A binder at this site on ParB, a chromosome partitioning protein from Paenibacillaceae, faces a mixed surface. Nonpolar side chains lie among charged groups and exposed backbone, and covering the former can deprive the latter of water. The structures and outcomes that follow all come from a predictive model, and none has been tested in the laboratory.

The target sequence is: MSVFTLKSAMEFASNDDIETWIHLVLNGEGDNVGLSKGLKNKKRYWIGPIEIETRCLDRVVGPESHMEYIEDEEWWNHNINQICKRLEDGWDMPPLIAENRNGTLSVRDGNHRLGALQKLNKEKCHIIIWDDGGVENILKF

The starting binder, a nanobody numbered sequentially along its chain, is: QLQLVESGGGLVQAGGSMRLSCAASRNIADLLMGWHRQAPGKQRELVAKIFYSYISYADSVKGRFTISRDNTKNTVYLQMNSLKVEDTAVYYCAAKDFAPNENYWGQGTQVTVSS

Backbone model:
Amino acid sequence: MSVFTLKSAMEFASNDDIETWIHLVLNGEGDNVGLSKGLKNKKRYWIGPIEIETRCLDRVVGPESHMEYIEDEEWWNHNINQICKRLEDGWDMPPLIAENRNGTLSVRDGNHRLGALQKLNKEKCHIIIWDDGGVENILKF
Amino acid sequence: QLQLVESGGGLVQAGGSMRLSCAASRNIADLLMGWHRQAPGKQRELVAKIFYSYISYADSVKGRFTISRDNTKNTVYLQMNSLKVEDTAVYYCAAKDFAPNENYWGQGTQVTVSS
Repeated sequence: MSVFTLKSAMEFASNDDIETWIHLVLNGEGDNVGLSKGLKNKKRYWIGPIEIETRCLDRVVGPESHMEYIEDEEWWNHNINQICKRLEDGWDMPPLIAENRNGTLSVRDGNHRLGALQKLNKEKCHIIIWDDGGVENILKF
Repeated sequence: QLQLVESGGGLVQAGGSMRLSCAASRNIADLLMGWHRQAPGKQRELVAKIFYSYISYADSVKGRFTISRDNTKNTVYLQMNSLKVEDTAVYYCAAKDFAPNENYWGQGTQVTVSS
């Protein structure tokens, strides 16, 4: 059974162990070893998975000129289309991972998945959020 | 624009219960909703917040207060049980929209817990 699923993330979270799940998937099927290493360089405070409207998330990768990480449009579209097909086939898509940046939910893992959700007009997804100072800073008034 | 109107406050004896309501002028399903309180001479403090499946409480009220919402009525509730004199405050409903990033506050409702 793949751990790269929402179900698996929820099971780890129910045991108060979401951080283990995060590193398992980032070093495994999620294939984002750089983020895994960066997250381990200091203590982080986590909440989630929680369901959220996709419009609340800040995508930082894409072909648009304002993106933090600009990708080639042909490559971007190729990846998005593959993810869209997987979603249409019933993939239990794992939560995205976002950083709380002064109240902005900046997606640090799952930008292609967010792009696919946007293309498919999916209104909701699940996220896991971290903050460097404490959980009380996340989803703050 | 979002208007928030609190109700349900008043005078209650210590050990009693009270339910506050916050009626919103529009749909709240995609908003962070919460309750804050301010006692005389003190700073406003978070009491409880709710966003989709995420619920959080201040340590001082955990186990005694319950936040909930009814999205079909655009209403958020705060059920307050085992009330203490130190719970005496004006209670404010708050909402946060993430897109655009804006906060909204109600006028407040007084809760007075007598010994």

In this first baseline, binder residues including Leu32, His36 and Lys96 surround the target's Phe141, while the binder's Phe51, Tyr54 and Phe98 converge on target Leu139.

The first mutant has arginine in place of Lys96, in CDR3, and the modelled interface is essentially unchanged. Both side chains rest against target Phe141. Arginine adds hydrogen bonds to the backbone of target Gly103 and Lys140, but these bring no evident benefit, and the baseline keeps lysine.

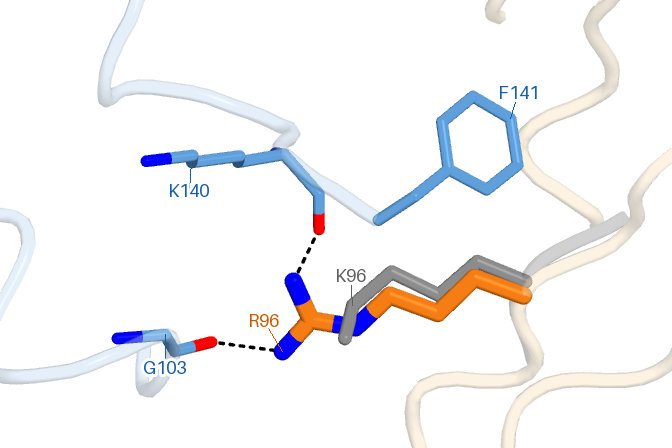
Arginine (orange) in place of Lys96 (gray), with target Gly103, Lys140 and Phe141 (blue). Throughout, dashed lines are the polar contacts of just the one model drawn; only those that persist from model to model count as bonds in the text.

With arginine in place of Phe51 and threonine in place of Tyr54, both in CDR2, the modelled interface deteriorates. Position 51 loses target Ile50 and Ile52, position 54 trades target Ile47 for Val135, and the binder shifts. Polar replacements probably cover these isoleucines poorly, though neither swap is tested alone.

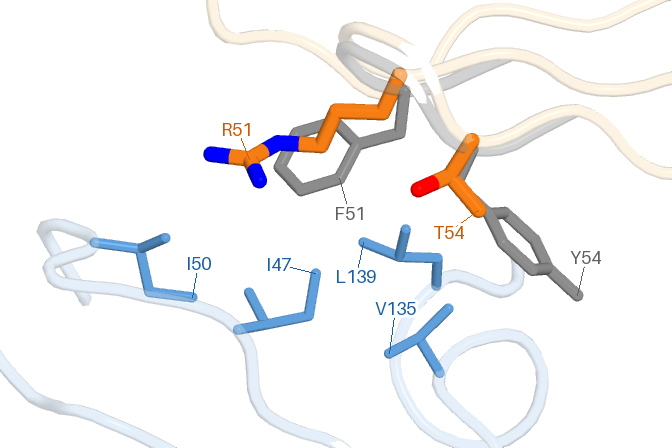
Arginine and threonine in place of Phe51 and Tyr54, near target Ile47, Ile50, Val135 and Leu139, with the old binder overlaid on the new pose.

Asparagine in place of Asp30, in CDR1, makes the nanobody more likely to bind, by the model. Aspartate forms a salt bridge with target Arg55 but also lies against target Glu53. Asparagine only grazes the target's Glu51, Ile52, Glu53 and Lys124. Removing a negative charge near glutamates plausibly outweighs the lost bridge. This mutant becomes the baseline.

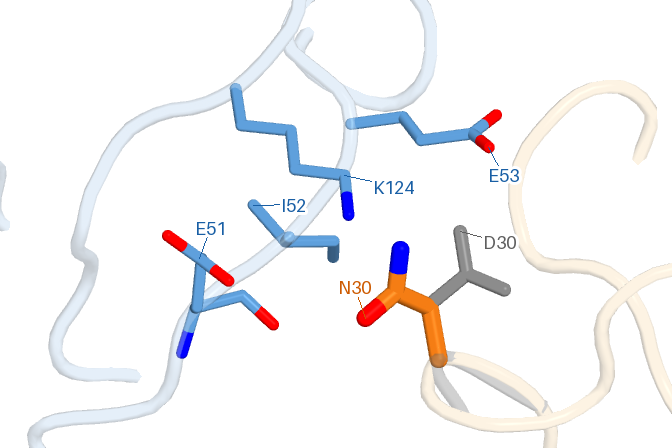
Asparagine in place of Asp30, near target Glu51, Ile52, Glu53 and Lys124, with the old binder overlaid on the new pose.

The next mutant combines proline in place of Lys49, arginine in place of Tyr54 and phenylalanine in place of Asn101. The modelled interface deteriorates sharply. Proline cannot reproduce lysine's salt bridge to target Glu136 or its hydrogen bond to the backbone of target Leu139, and Arg54 gives up packing against target Ile47 and Leu139. New contacts, including those of Phe101 with target Glu53 and Cys56, apparently fail to compensate.

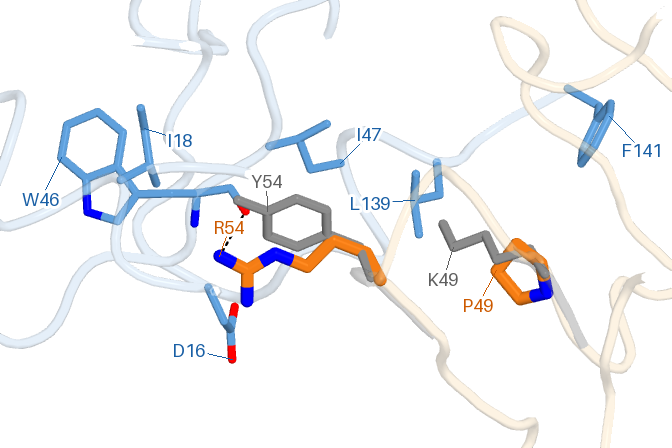
Arginine and proline in place of Tyr54 and Lys49, near target Trp46, Ile47, Leu139 and Phe141, with the old binder overlaid on the new pose.

With methionine in place of Tyr52 and arginine in place of Lys96, the modelled interface improves, and both swaps are kept. Methionine still meets target Ile50 but loses a hydrogen bond to the backbone of target Glu51. Lysine bonds to the target backbone at Lys140, whereas arginine reaches Gly103 and Ile138 as well. That wider network may help, but arginine alone makes no difference in the starting design, so it cannot simply take the credit.

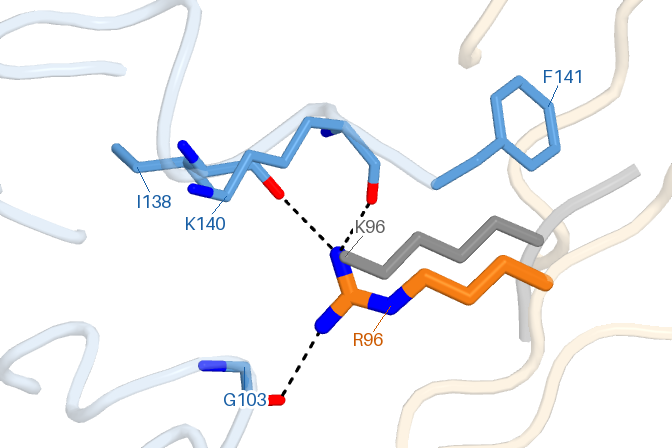
Arginine in place of Lys96, with target Gly103, Ile138, Lys140 and Phe141.

A mutant with glycine in place of Met52, arginine in place of Ser56 and glycine in place of Ala99 is more likely to bind, by the model. Serine hardly reaches target Glu136, but the long, positive arginine forms a salt bridge with it. The glycines largely withdraw from target Ile50, Arg55 and Cys56, while binder Asn30 gains a hydrogen bond to target Glu51. The bridge is a plausible contributor, although the three effects cannot be separated. All three swaps enter the baseline.

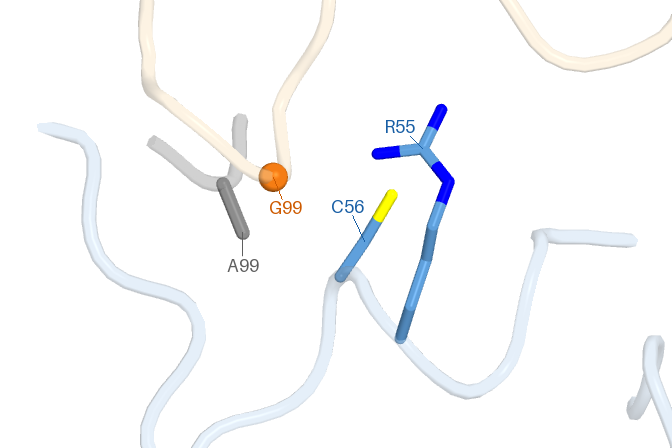
Glycine in place of Ala99, with target Arg55 and Cys56.

Given aspartate in place of Asn30 and glycine in place of Arg56, the modelled interface deteriorates. Aspartate pairs with target Lys124, but loses asparagine's hydrogen bonds and brings negative charge near target Glu51 and Glu53. Glycine abandons the bridge to target Glu136. Either change could be responsible.

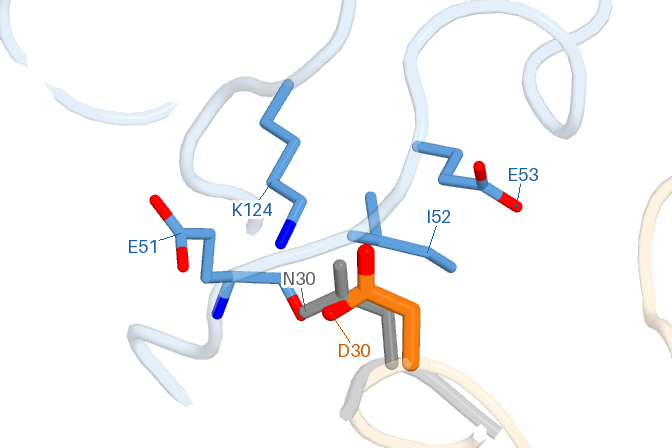
Aspartate in place of Asn30, with target Glu51, Ile52, Glu53 and Lys124.

Leucine in place of Gly52, with glutamate in place of Arg56, leaves the nanobody far less likely to bind, by the model. Leucine finds no lasting partner, and target Glu136 loses its salt bridges to both binder position 56 and binder Lys49. An acid is probably ill suited to facing this glutamate.

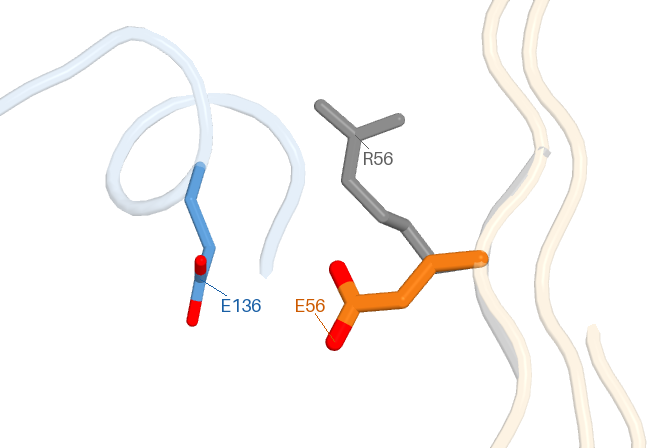
Glutamate in place of Arg56, near target Glu136, with the old binder overlaid on the new pose.

With isoleucine in place of Phe51 and lysine in place of Arg56, the modelled interface deteriorates greatly. Lysine preserves the bridge to target Glu136, but isoleucine touches only target Ile50, where the ring spans Ile47, Ile50 and Leu139. Binder Asn30 and Tyr54 lose contacts too. This suggests that the ring's breadth matters, without excluding a cost from lysine.

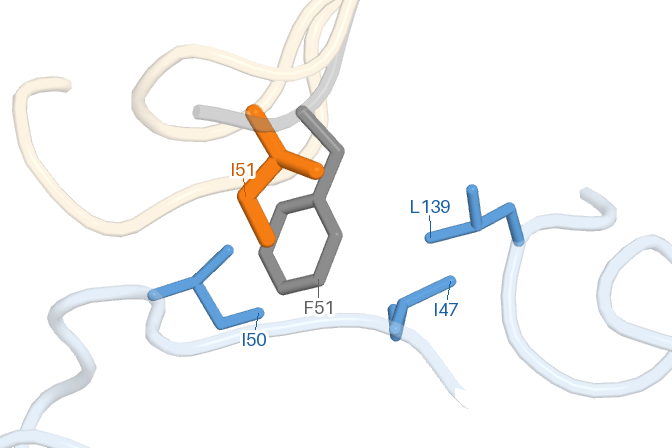
Isoleucine in place of Phe51, with target Ile47, Ile50 and Leu139.

Another mutant carries asparagine in place of Tyr54, tyrosine in place of Arg56 and glutamate in place of Asn101. By the model, it is much less likely to bind. Position 54 retains only target Leu139, Tyr56 touches target Glu136 without pairing charges, and Glu101 leaves target Gly103. Binder Asn30 also loses its hydrogen bonds, so the damage may be cumulative.

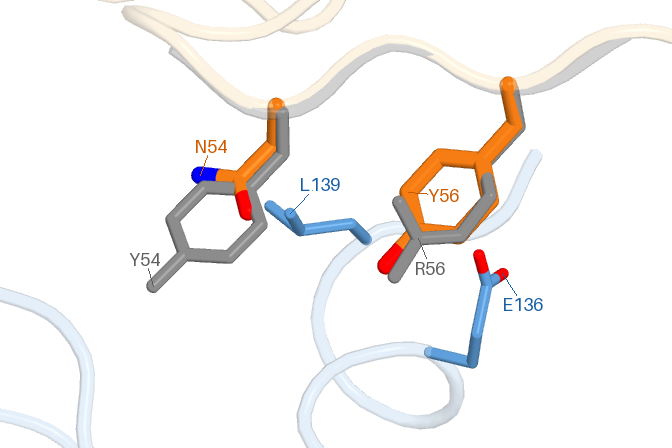
Asparagine and tyrosine in place of Tyr54 and Arg56, near target Glu136 and Leu139, with the old binder overlaid on the new pose.

When aspartate in place of Asn30 accompanies isoleucine in place of Gly99, the modelled interface deteriorates severely. Aspartate again bridges to target Lys124 while sitting near the like charge of target Glu51. Isoleucine adds packing against target Cys56 and a backbone hydrogen bond to target Arg55. Repulsion may contribute, but the contacts do not explain so large a decline.

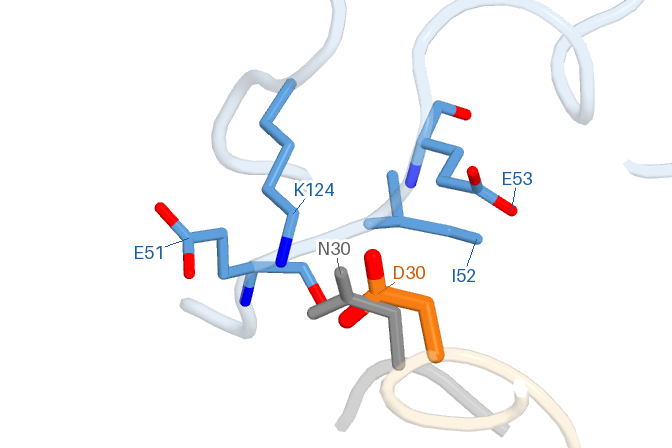
Aspartate in place of Asn30, beside target Glu51, Ile52, Glu53 and Lys124.

Aspartate in place of Asn30, asparagine in place of Arg56 and alanine in place of Gly99 together make binding less likely, by the model. Alanine regains contact with target Arg55 and Cys56. However, aspartate faces target Glu51 and the bridge to target Glu136 disappears, so the charges probably match less well.

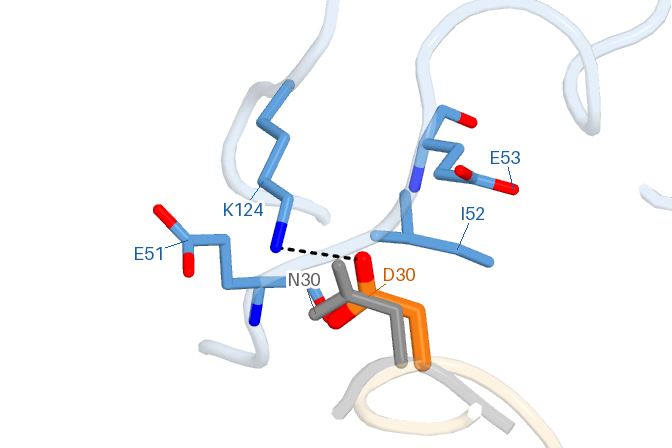
Target Glu51, Ile52, Glu53 and Lys124 around aspartate in place of the binder's Asn30.

With glutamine in place of Arg96 and threonine in place of Asn101, the nanobody is far less likely to bind, by the model. In the baseline, Arg96 bonds to the backbone of target Ile138 and Lys140 and lies against target Phe141, while Asn101 touches target Gly103. The mutant cannot be placed reliably, so disruption of those contacts is only a possible cause.

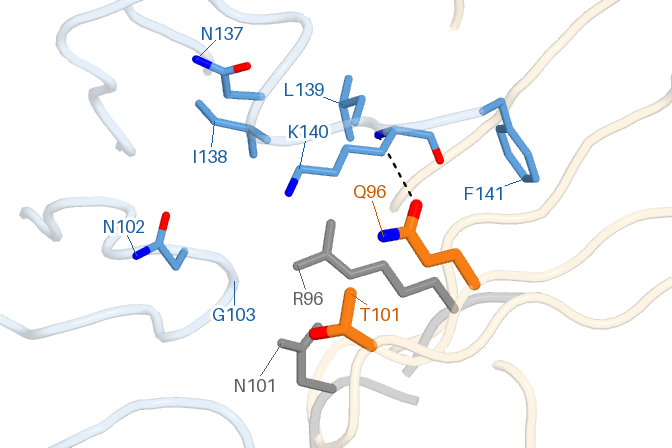
Glutamine and threonine in place of Arg96 and Asn101, with target residues including Gly103, Ile138, Lys140 and Phe141.

Isoleucine in place of Tyr54 leaves the modelled interface about as good as before. Tyrosine covers target Ile47, Ile50 and Leu139 and bonds to the backbone of target Gly48, whereas isoleucine keeps only Ile47. Nonpolar contact there may be sufficient. The baseline retains tyrosine.

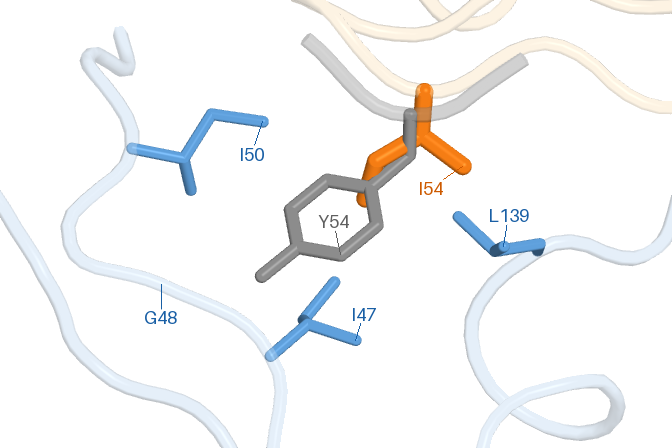
Isoleucine in place of Tyr54, with target Ile47, Gly48, Ile50 and Leu139.

With methionine in place of Arg56 and aspartate in place of Arg96, the modelled interface deteriorates drastically, and no dependable arrangement of the complex emerges. Methionine cannot form a salt bridge with target Glu136, and aspartate cannot donate arginine's hydrogen bonds to the target backbone. These are likely costs, inferred from the baseline alone.

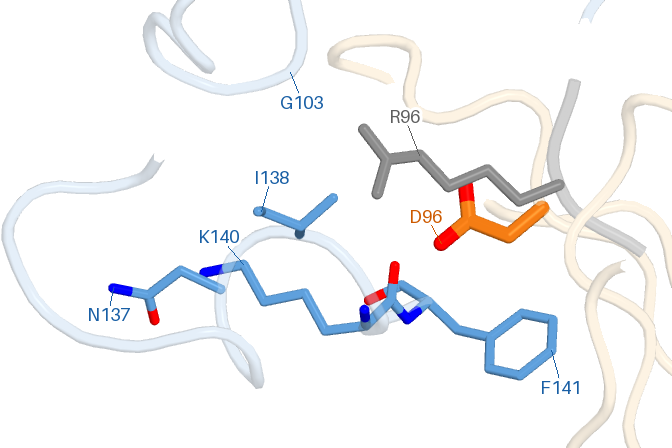
Aspartate in place of Arg96, overlaid on the baseline pose, with target residues including Ile138, Lys140 and Phe141.

The best design overall is therefore the sixth mutant, which differs from the start by Asn30, Gly52, Arg56, Arg96 and Gly99. By the model, it is far more likely to bind than the starting nanobody.

Its sequence is: QLQLVESGGGLVQAGGSMRLSCAASRNIANLLMGWHRQAPGKQRELVAKIFGSYIRYADSVKGRFTISRDNTKNTVYLQMNSLKVEDTAVYYCAARDFGPNENYWGQGTQVTVSS

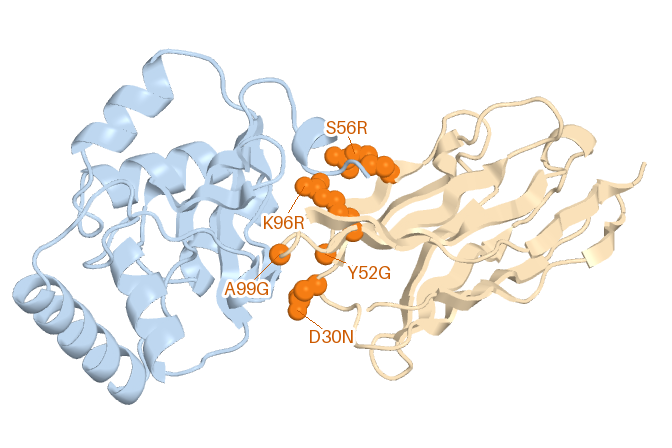
The final complex, with the target pale blue, the binder pale orange and the changed side chains as orange spheres.

The predictions favor a binder with a nonpolar center and well-matched polar edges. Its Leu32, His36 and Ala94 gather around target Phe141, and its Phe98 covers target Ile52, Cys56 and Leu105. A broad ring at binder position 51 appears to suit target Ile47, Ile50 and Leu139, while position 54 accepts either tyrosine or isoleucine. Around this center, the favored binder places neutral Asn30 beside target Glu51 and Glu53, positive Lys49 and Arg56 against target Glu136, Asp97 against target Arg55, and a long, positive hydrogen bond donor at position 96 along the target's C-terminal backbone. Glycine suffices at binder positions 52 and 99.

The clearest thing to avoid is aspartate at binder position 30. Losing the ring at 51 or the positive charge at 49, 56 or 96 also looks unfavorable in the predictions, although that evidence comes only from combined swaps.